# Tuning a minibinder against RelE

The target is RelE, the mRNA-degrading endonuclease of a RelBE toxin-antitoxin system from Pseudonocardia. All structures and binding outcomes here come from computation, with nothing measured in the lab.

Target: MSYTIKVYPEVQAAIANLPPAGRTALAELYTVLELTPWAGPSVNPVANPDGELRNLPFGPDAAGLLTYLVLERDDEVHLVSLLWAG

Starting binder: SLSEEDRAIFRELMREKTDFFSEQGDAFEDPKDVDAAREAFAEILRKKAKKHPNTKIYDKVERNFNRIIDVIEERLRRR

Folding the sequences together gives this model.
Amino acid sequence: MSYTIKVYPEVQAAIANLPPAGRTALAELYTVLELTPWAGPSVNPVANPDGELRNLPFGPDAAGLLTYLVLERDDEVHLVSLLWAG
Amino acid sequence: SLSEEDRAIFRELMREKTDFFSEQGDAFEDPKDVDAAREAFAEILRKKAKKHPNTKIYDKVERNFNRIIDVIEERLRRR
């Protein structure tokens, strides 16, 4: 069983601007997102630890942060924000 | 890539964001409180940014925070 990844337009643009190491690291995250998206920490871990809005650091020196929604009813993961600090 | 100073700032801000959610995250579960919490974090960032006016890291973190808050607001209003 797997989740379908949906990439919002502003995230697609952010991915296109990633350096090669960042794109490679993000591609490796897709397996987590497709198979075990709940493994990423909640953005609100104290008040909403089981919340659908999750974020995963990625890339060298954790310079990337991917924020995503898990839509369990729809078997979908929506990529809603991508931060690359460099 | 980032300078060492910008990397240190980024790590500090990621921890600050996590601490903010841990301490005030209940406000992000109620749509009537969300705007006040958004402004409180923006003020924290503004005060910290005064020490480093030439870096863009604070703007990037604020945009990410605001996007997270926008998503939260949208989902709360649909409930």

The 79-residue binder lays helices 1 and 3 against the target's strands and neighboring loops. On helix 1, F10 touches target A63, L83 and A85, while F21 meets target V43 and N44. On helix 3, I68, V71 and I72 gather around target L53, flanked by salt bridges from R67 to target E10 and from R75 to target E52.

Each design is built on and compared with the baseline, the best binder so far. Mutations always refer to the binder.

## 1. F21Y + F28N

This pair is computed to be strongly unfavorable. F21 on helix 1 lies against target V43 and N44, while F28 has no steady target contact. The variant cannot be placed reliably, so its contacts are unknown. The added hydroxyl may fit poorly, or losing F28 may weaken the binder's fold.

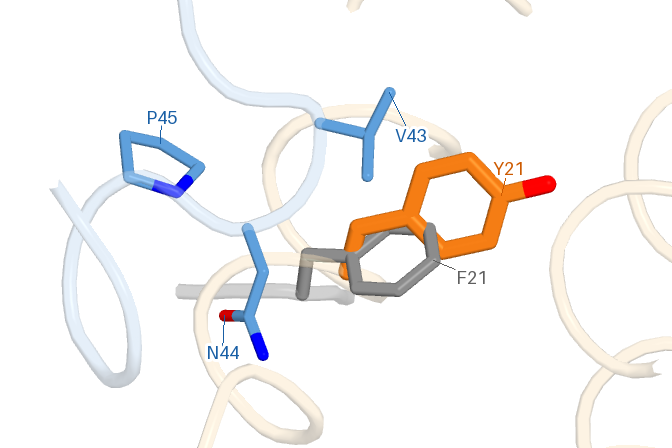
F21Y, laid onto the baseline pose, near target V43, N44 and P45, with the old side chain gray, the new one orange and target residues blue. Dashes in these pictures mark polar contacts in a single prediction; a bond that most other predictions lack is treated as absent in the text.

## 2. D26G + I68L

The design ranks far worse. D26 makes no steady target contact, but I68 nestles against target V43, L53 and T67. No dependable pose emerges. Leucine branches farther from the backbone than isoleucine and may fit this site badly, though glycine can also loosen a helix.

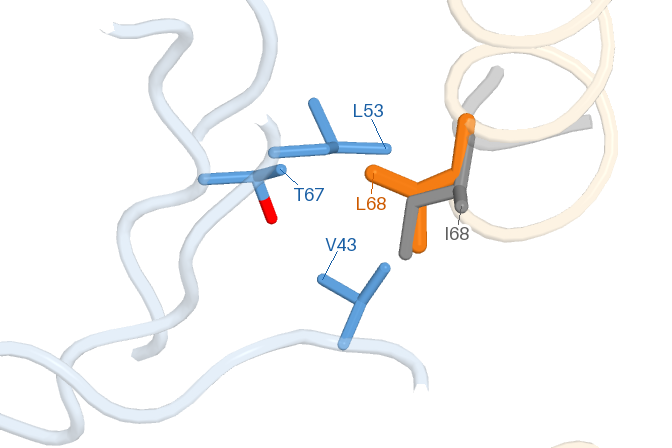
I68L near target V43, L53 and T67.

## 3. E29H + R75M

Predicted binding is essentially unchanged, and the baseline stays. Position 29 has no steady target contact either way. M75 gives up the salt bridge to target E52 but still touches target L69, suggesting that a long, flexible side chain can serve without the charge.

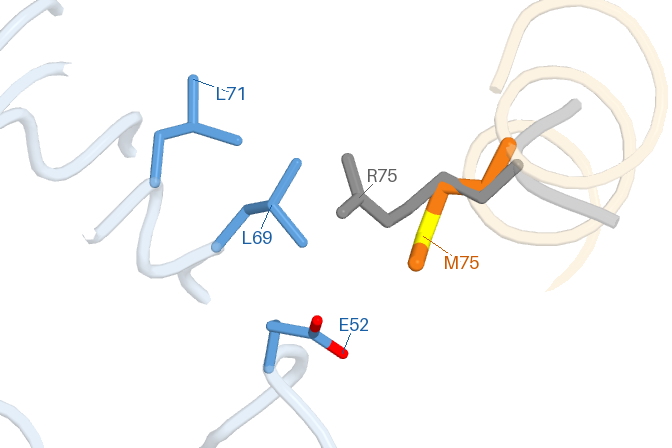
R75M near target E52, L69 and L71.

## 4. F10L + D35E

This variant is predicted to bind much more tightly and becomes the baseline. L10 keeps target L83 and A85 but releases A63, while position 35 on helix 2 remains without a steady contact.

The pose shifts: binder M14 gains target L65 and L83, and R7 gains target A85. Binder L2 leaves the target's tail, and F21 loses target N44. The smaller leucine plausibly lets helix 1 settle onto the hydrophobic surface, although its effect is not separated from D35E.

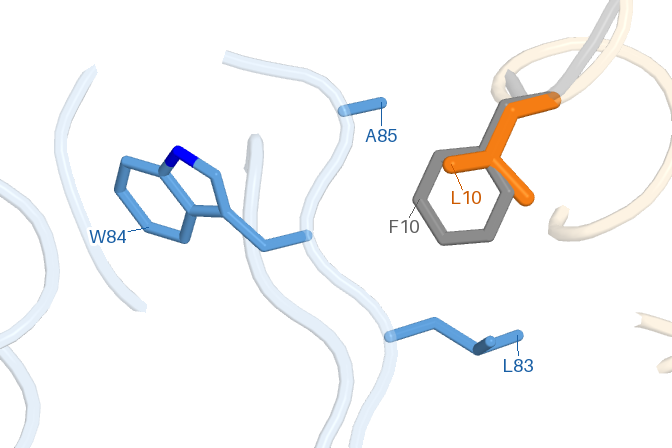
F10L near target L83, W84 and A85, with the old binder laid onto the new pose.

## 5. T18I + I72V

The pair comes out far behind in the prediction. I18 trades threonine's hydrogen bond to target N55 for contact with target L65. The shorter V72 only grazes target L53, and binder V71 loses target L69. Either the lost hydrogen bond or the looser packing could be responsible.

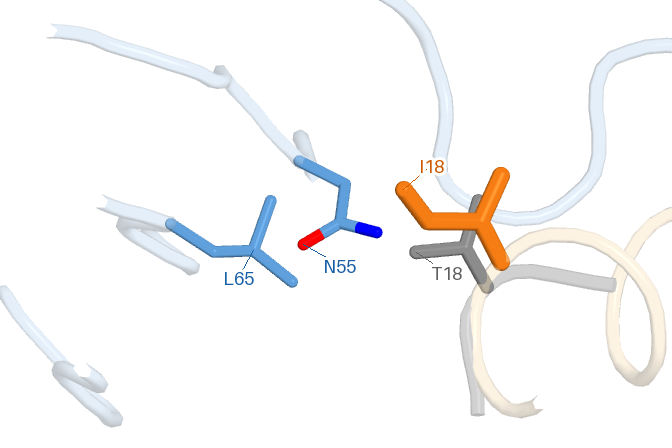
T18I near target N55 and L65.

## 6. R7Y + L10A

The result is a much poorer predicted binder, with no trustworthy pose. In the baseline, R7 lies along target A85 and G86 and hydrogen-bonds to the G86 backbone, while L10 covers target L83 and A85. Tyrosine lacks arginine's charge and flexibility, and alanine may be too small to fill leucine's place.

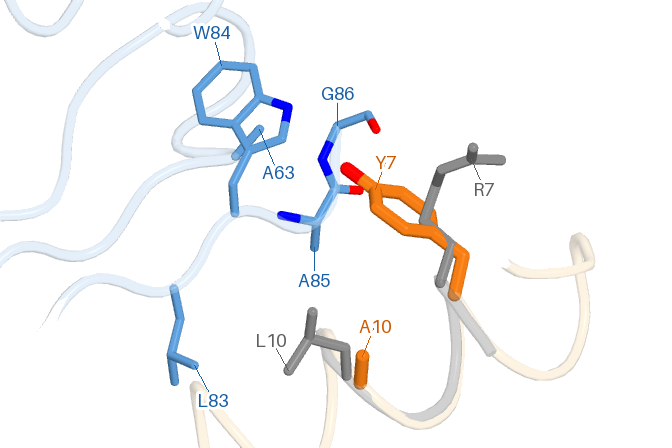
R7Y + L10A, laid onto the baseline pose, near target A63, L83, W84, A85 and G86.

## 7. N64S + R67L

This design ranks better and is the new baseline. On helix 3, S64 preserves asparagine's hydrogen bond to target S81 and its contact with target L83. L67 rests against target E10, and binder R63 takes over the salt bridge. Binder K60 also gains target L83. The smaller side chains may allow a closer fit while a neighbor supplies the charge.

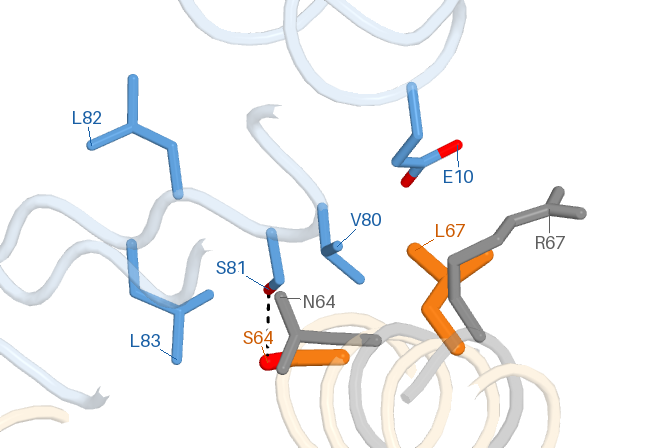
N64S + R67L near target E10, V80, S81, L82 and L83.

## 8. V71I + R75L

Binding is predicted to be weaker. I71 keeps valine's partners, target L53, L69 and V80. L75 loses the salt bridge and hardly reaches target E52 or L69, and new helix 1 contacts do not compensate. Since methionine was tolerated at 75, reach may matter more than charge, though V71I could also contribute.

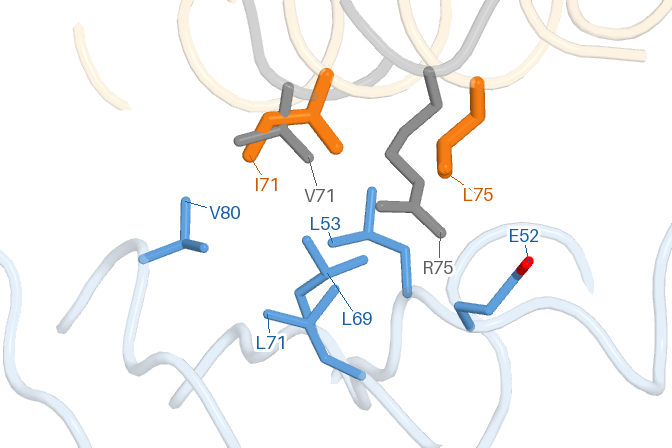
V71I + R75L near target E52, L53, L69, L71 and V80.

## 9. L67W + R75E

These mutations are computed to be highly unfavorable, and the pose is too uncertain to read. Tryptophan adds considerable bulk where L67 meets target E10. Glutamate puts a negative charge where R75 paired with target E52. Both crowding and repulsion are plausible.

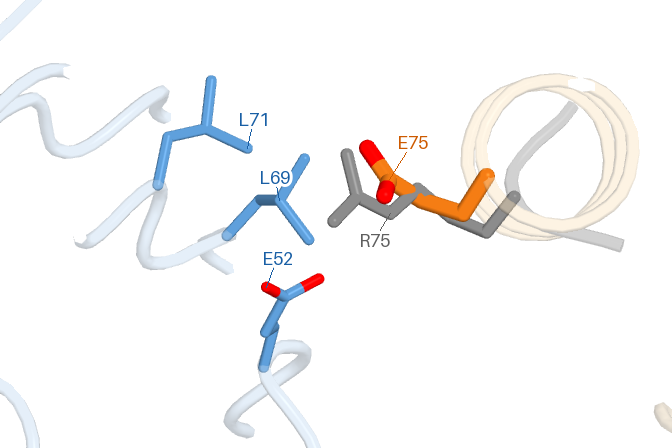
R75E near target E52, L69 and L71.

## 10. D26G + I68V

The prediction is about level with the baseline, which is kept. V68 still touches target T67, and position 26 stays at the fringe. Binder K17 gains hydrogen bonds to target T67 and S81, and the backbone bond to target N44 passes from binder G25 to F21.

Tolerance of D26G here points toward I68L as the problem in design 2, although the baseline has changed. Position 68 may prefer branching close to the backbone.

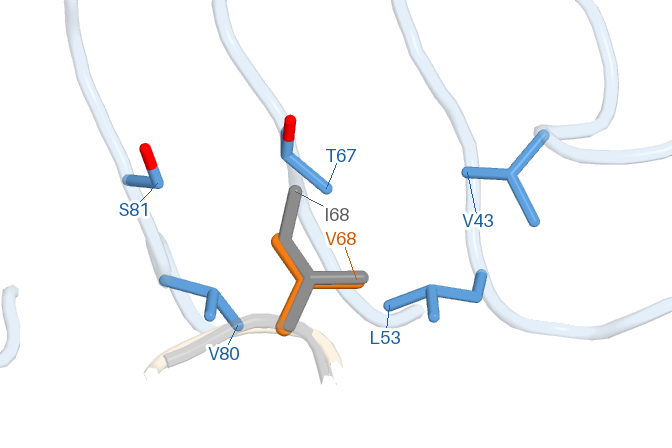
I68V near target V43, L53, T67, V80 and S81.

## 11. D26Q + R63H

This pair ranks about the same and is not carried forward. Q26 only brushes target N44 and A47, and binder G25 loses its backbone bond to target N44. H63 replaces the salt bridge to target E10 with a hydrogen bond, so a polar partner seems sufficient there.

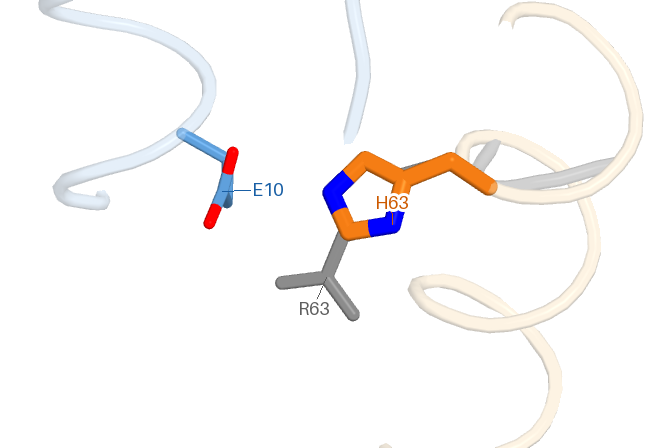
R63H near target E10.

## 12. K60V + I68Q

The variant is predicted to bind far more weakly. V60 scarcely reaches target L83, which lysine's long chain contacted. Q68 touches target V43 and T67 but brings a polar amide into largely hydrophobic surroundings, which may be costly. Binder R7 also loses its hydrogen bond to target G86.

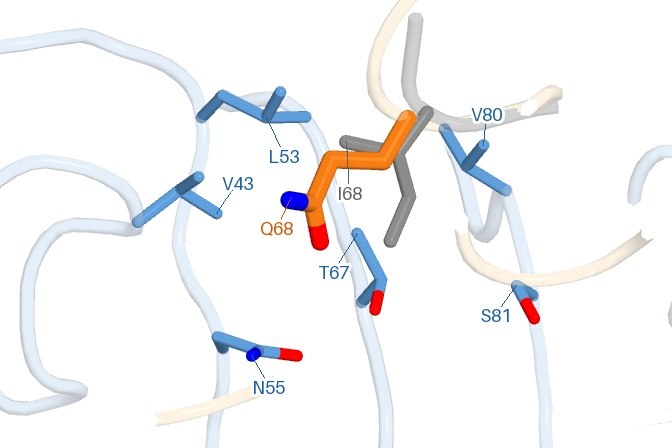
I68Q near target V43, L53, N55, T67, V80 and S81.

## 13. L67F + I72V

The design comes out behind in the prediction. F67 leaves target E10 for Y8 and V80. V72 again falls short of firm contact with target L53, which binder V71 also loses, and binder S64 loses target L83. The ring's new contacts apparently cannot offset looser packing along helix 3.

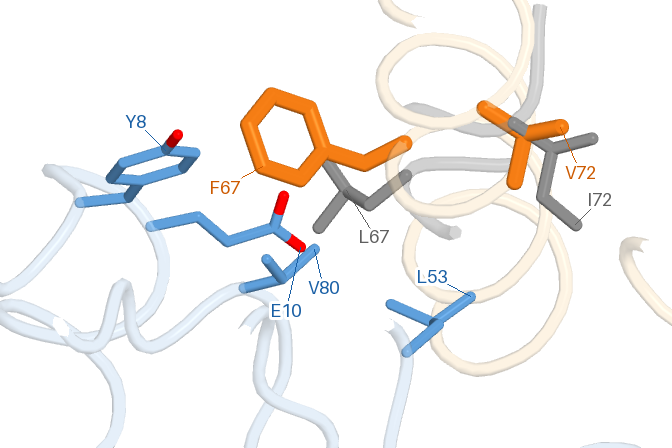
L67F + I72V near target Y8, E10, L53 and V80.

## 14. R7H + L67K

This is a poorer predicted binder. H7 hydrogen-bonds to the backbone of target A85 but no longer reaches G86. K67 lies against target Y8 and V80 instead of pairing with E10, and binder R63 loses its salt bridge. Placing a positive residue near an acid does not guarantee a pairing.

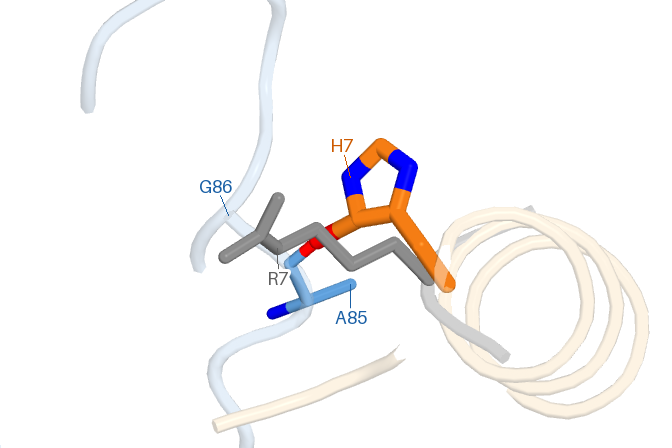
R7H near target A85 and G86.

## 15. K17T + V71A

The pair ranks much worse. T17 gives up lysine's light contacts with target N55, L65, T67 and L83. A71 retains target V80 but loses L53 and L69. Although binder I68 picks up target L53, alanine probably leaves this hydrophobic patch underfilled.

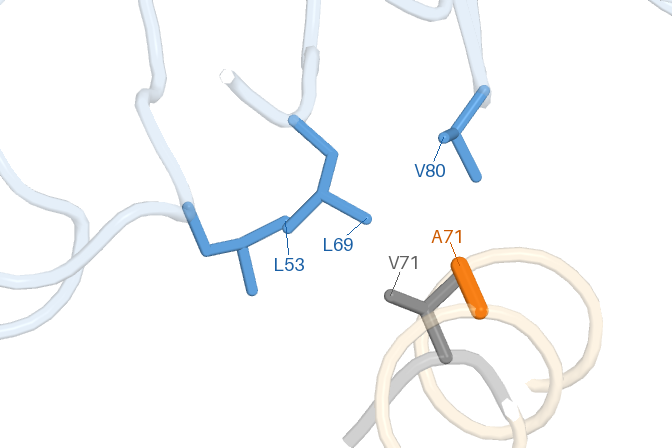
V71A near target L53, L69 and V80.

## 16. M14Q + I72V

A much poorer predicted binder results, with no reliable placement. In the baseline, M14 covers target L65 and L83, and I72 covers target L53. Glutamine is similar to methionine in length but polar, so the pair may weaken hydrophobic packing on both helices at once.

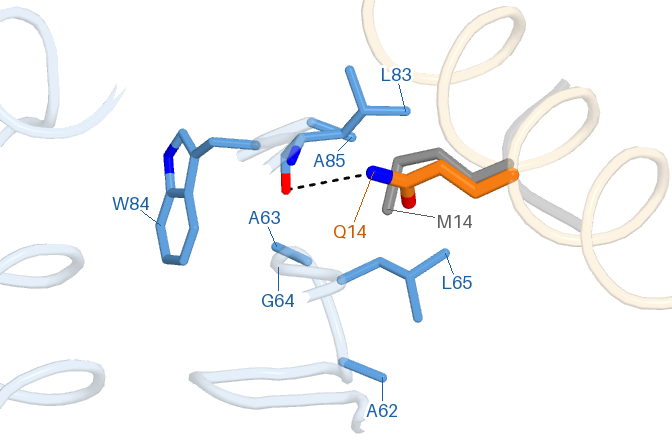
M14Q near target A62, A63, G64, L65, L83, W84 and A85.

## 17. R7K + R11K

Predicted binding holds roughly steady, so the baseline remains. K7 stays against target A85 and G86, though without the hydrogen bond. K11 keeps the bond to the backbone of target D61 and shifts from target A63 to A85. Long, positive side chains appear interchangeable here.

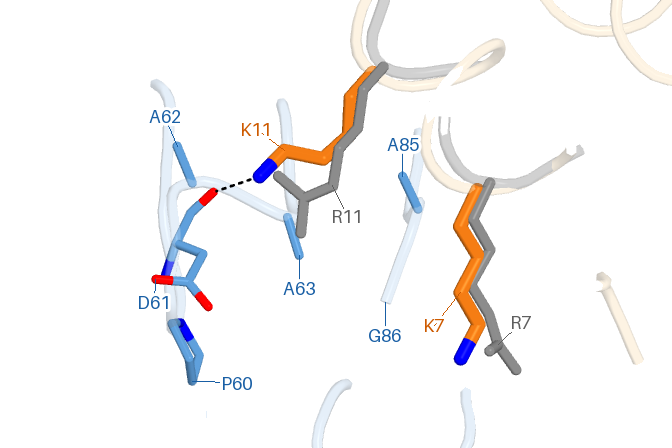
R7K + R11K near target P60, D61, A62, A63, A85 and G86.

## 18. R7E + I72T

The combination is computed to be very unfavorable. E7 keeps target A85 but loses G86, possibly repelled by the carboxylate ending the target chain. The smaller, polar T72 hardly contacts target L53. A new hydrogen bond from binder R11 to the target A85 backbone does not make up the difference.

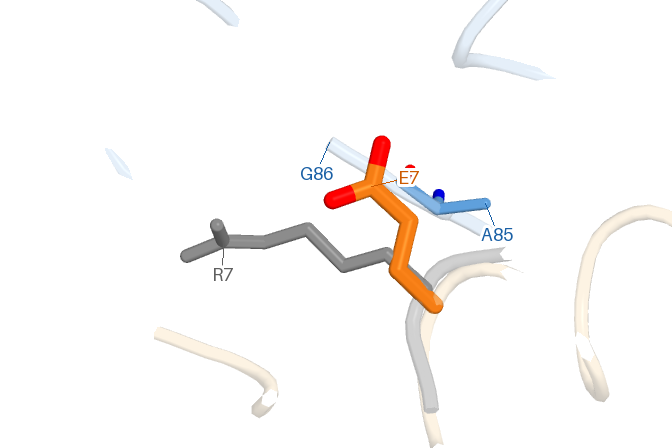
R7E near target A85 and G86.

## The final design and what RelE favors

Design 7 is the best overall. It carries F10L + D35E + N64S + R67L and ranks far better than the start, with a confidently predicted interface.

Final binder: SLSEEDRAILRELMREKTDFFSEQGDAFEDPKDVEAAREAFAEILRKKAKKHPNTKIYDKVERSFNLIIDVIEERLRRR

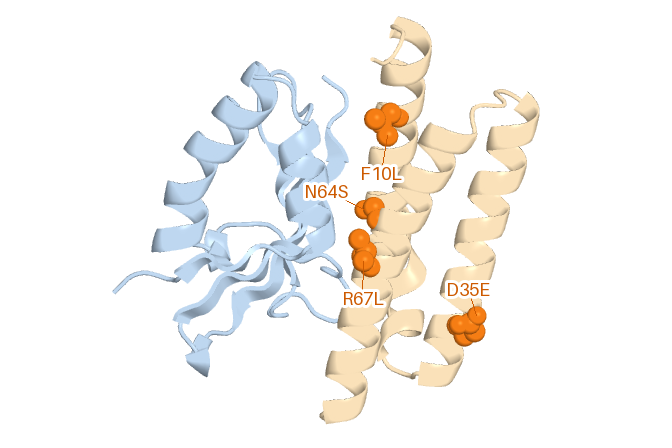
The final complex, with the target pale blue, the binder pale orange and side chains that differ from the start as orange spheres.

Because mutations came in pairs, preferences at single positions remain inferences. The predictions favor medium-sized hydrophobic side chains over the target's strands: binder L10 and M14 around target L65, L83 and A85, isoleucine or valine at 68 against target T67, and V71 and I72 over target L53. Every design that shortens I72 ranks worse.

Around this core, they favor a long, positive residue at binder position 7 by the target's tail, and long side chains at 60 and 75. The preferred polar contacts join binder T18 to target N55, binder S64 to target S81, and arginine or histidine at 63 to target E10, with leucine alongside at 67.

The predictions argue against alanine or polar residues in the hydrophobic core, leucine at 68, aromatic rings or lysine at 67, and negative charge at 7 or 75.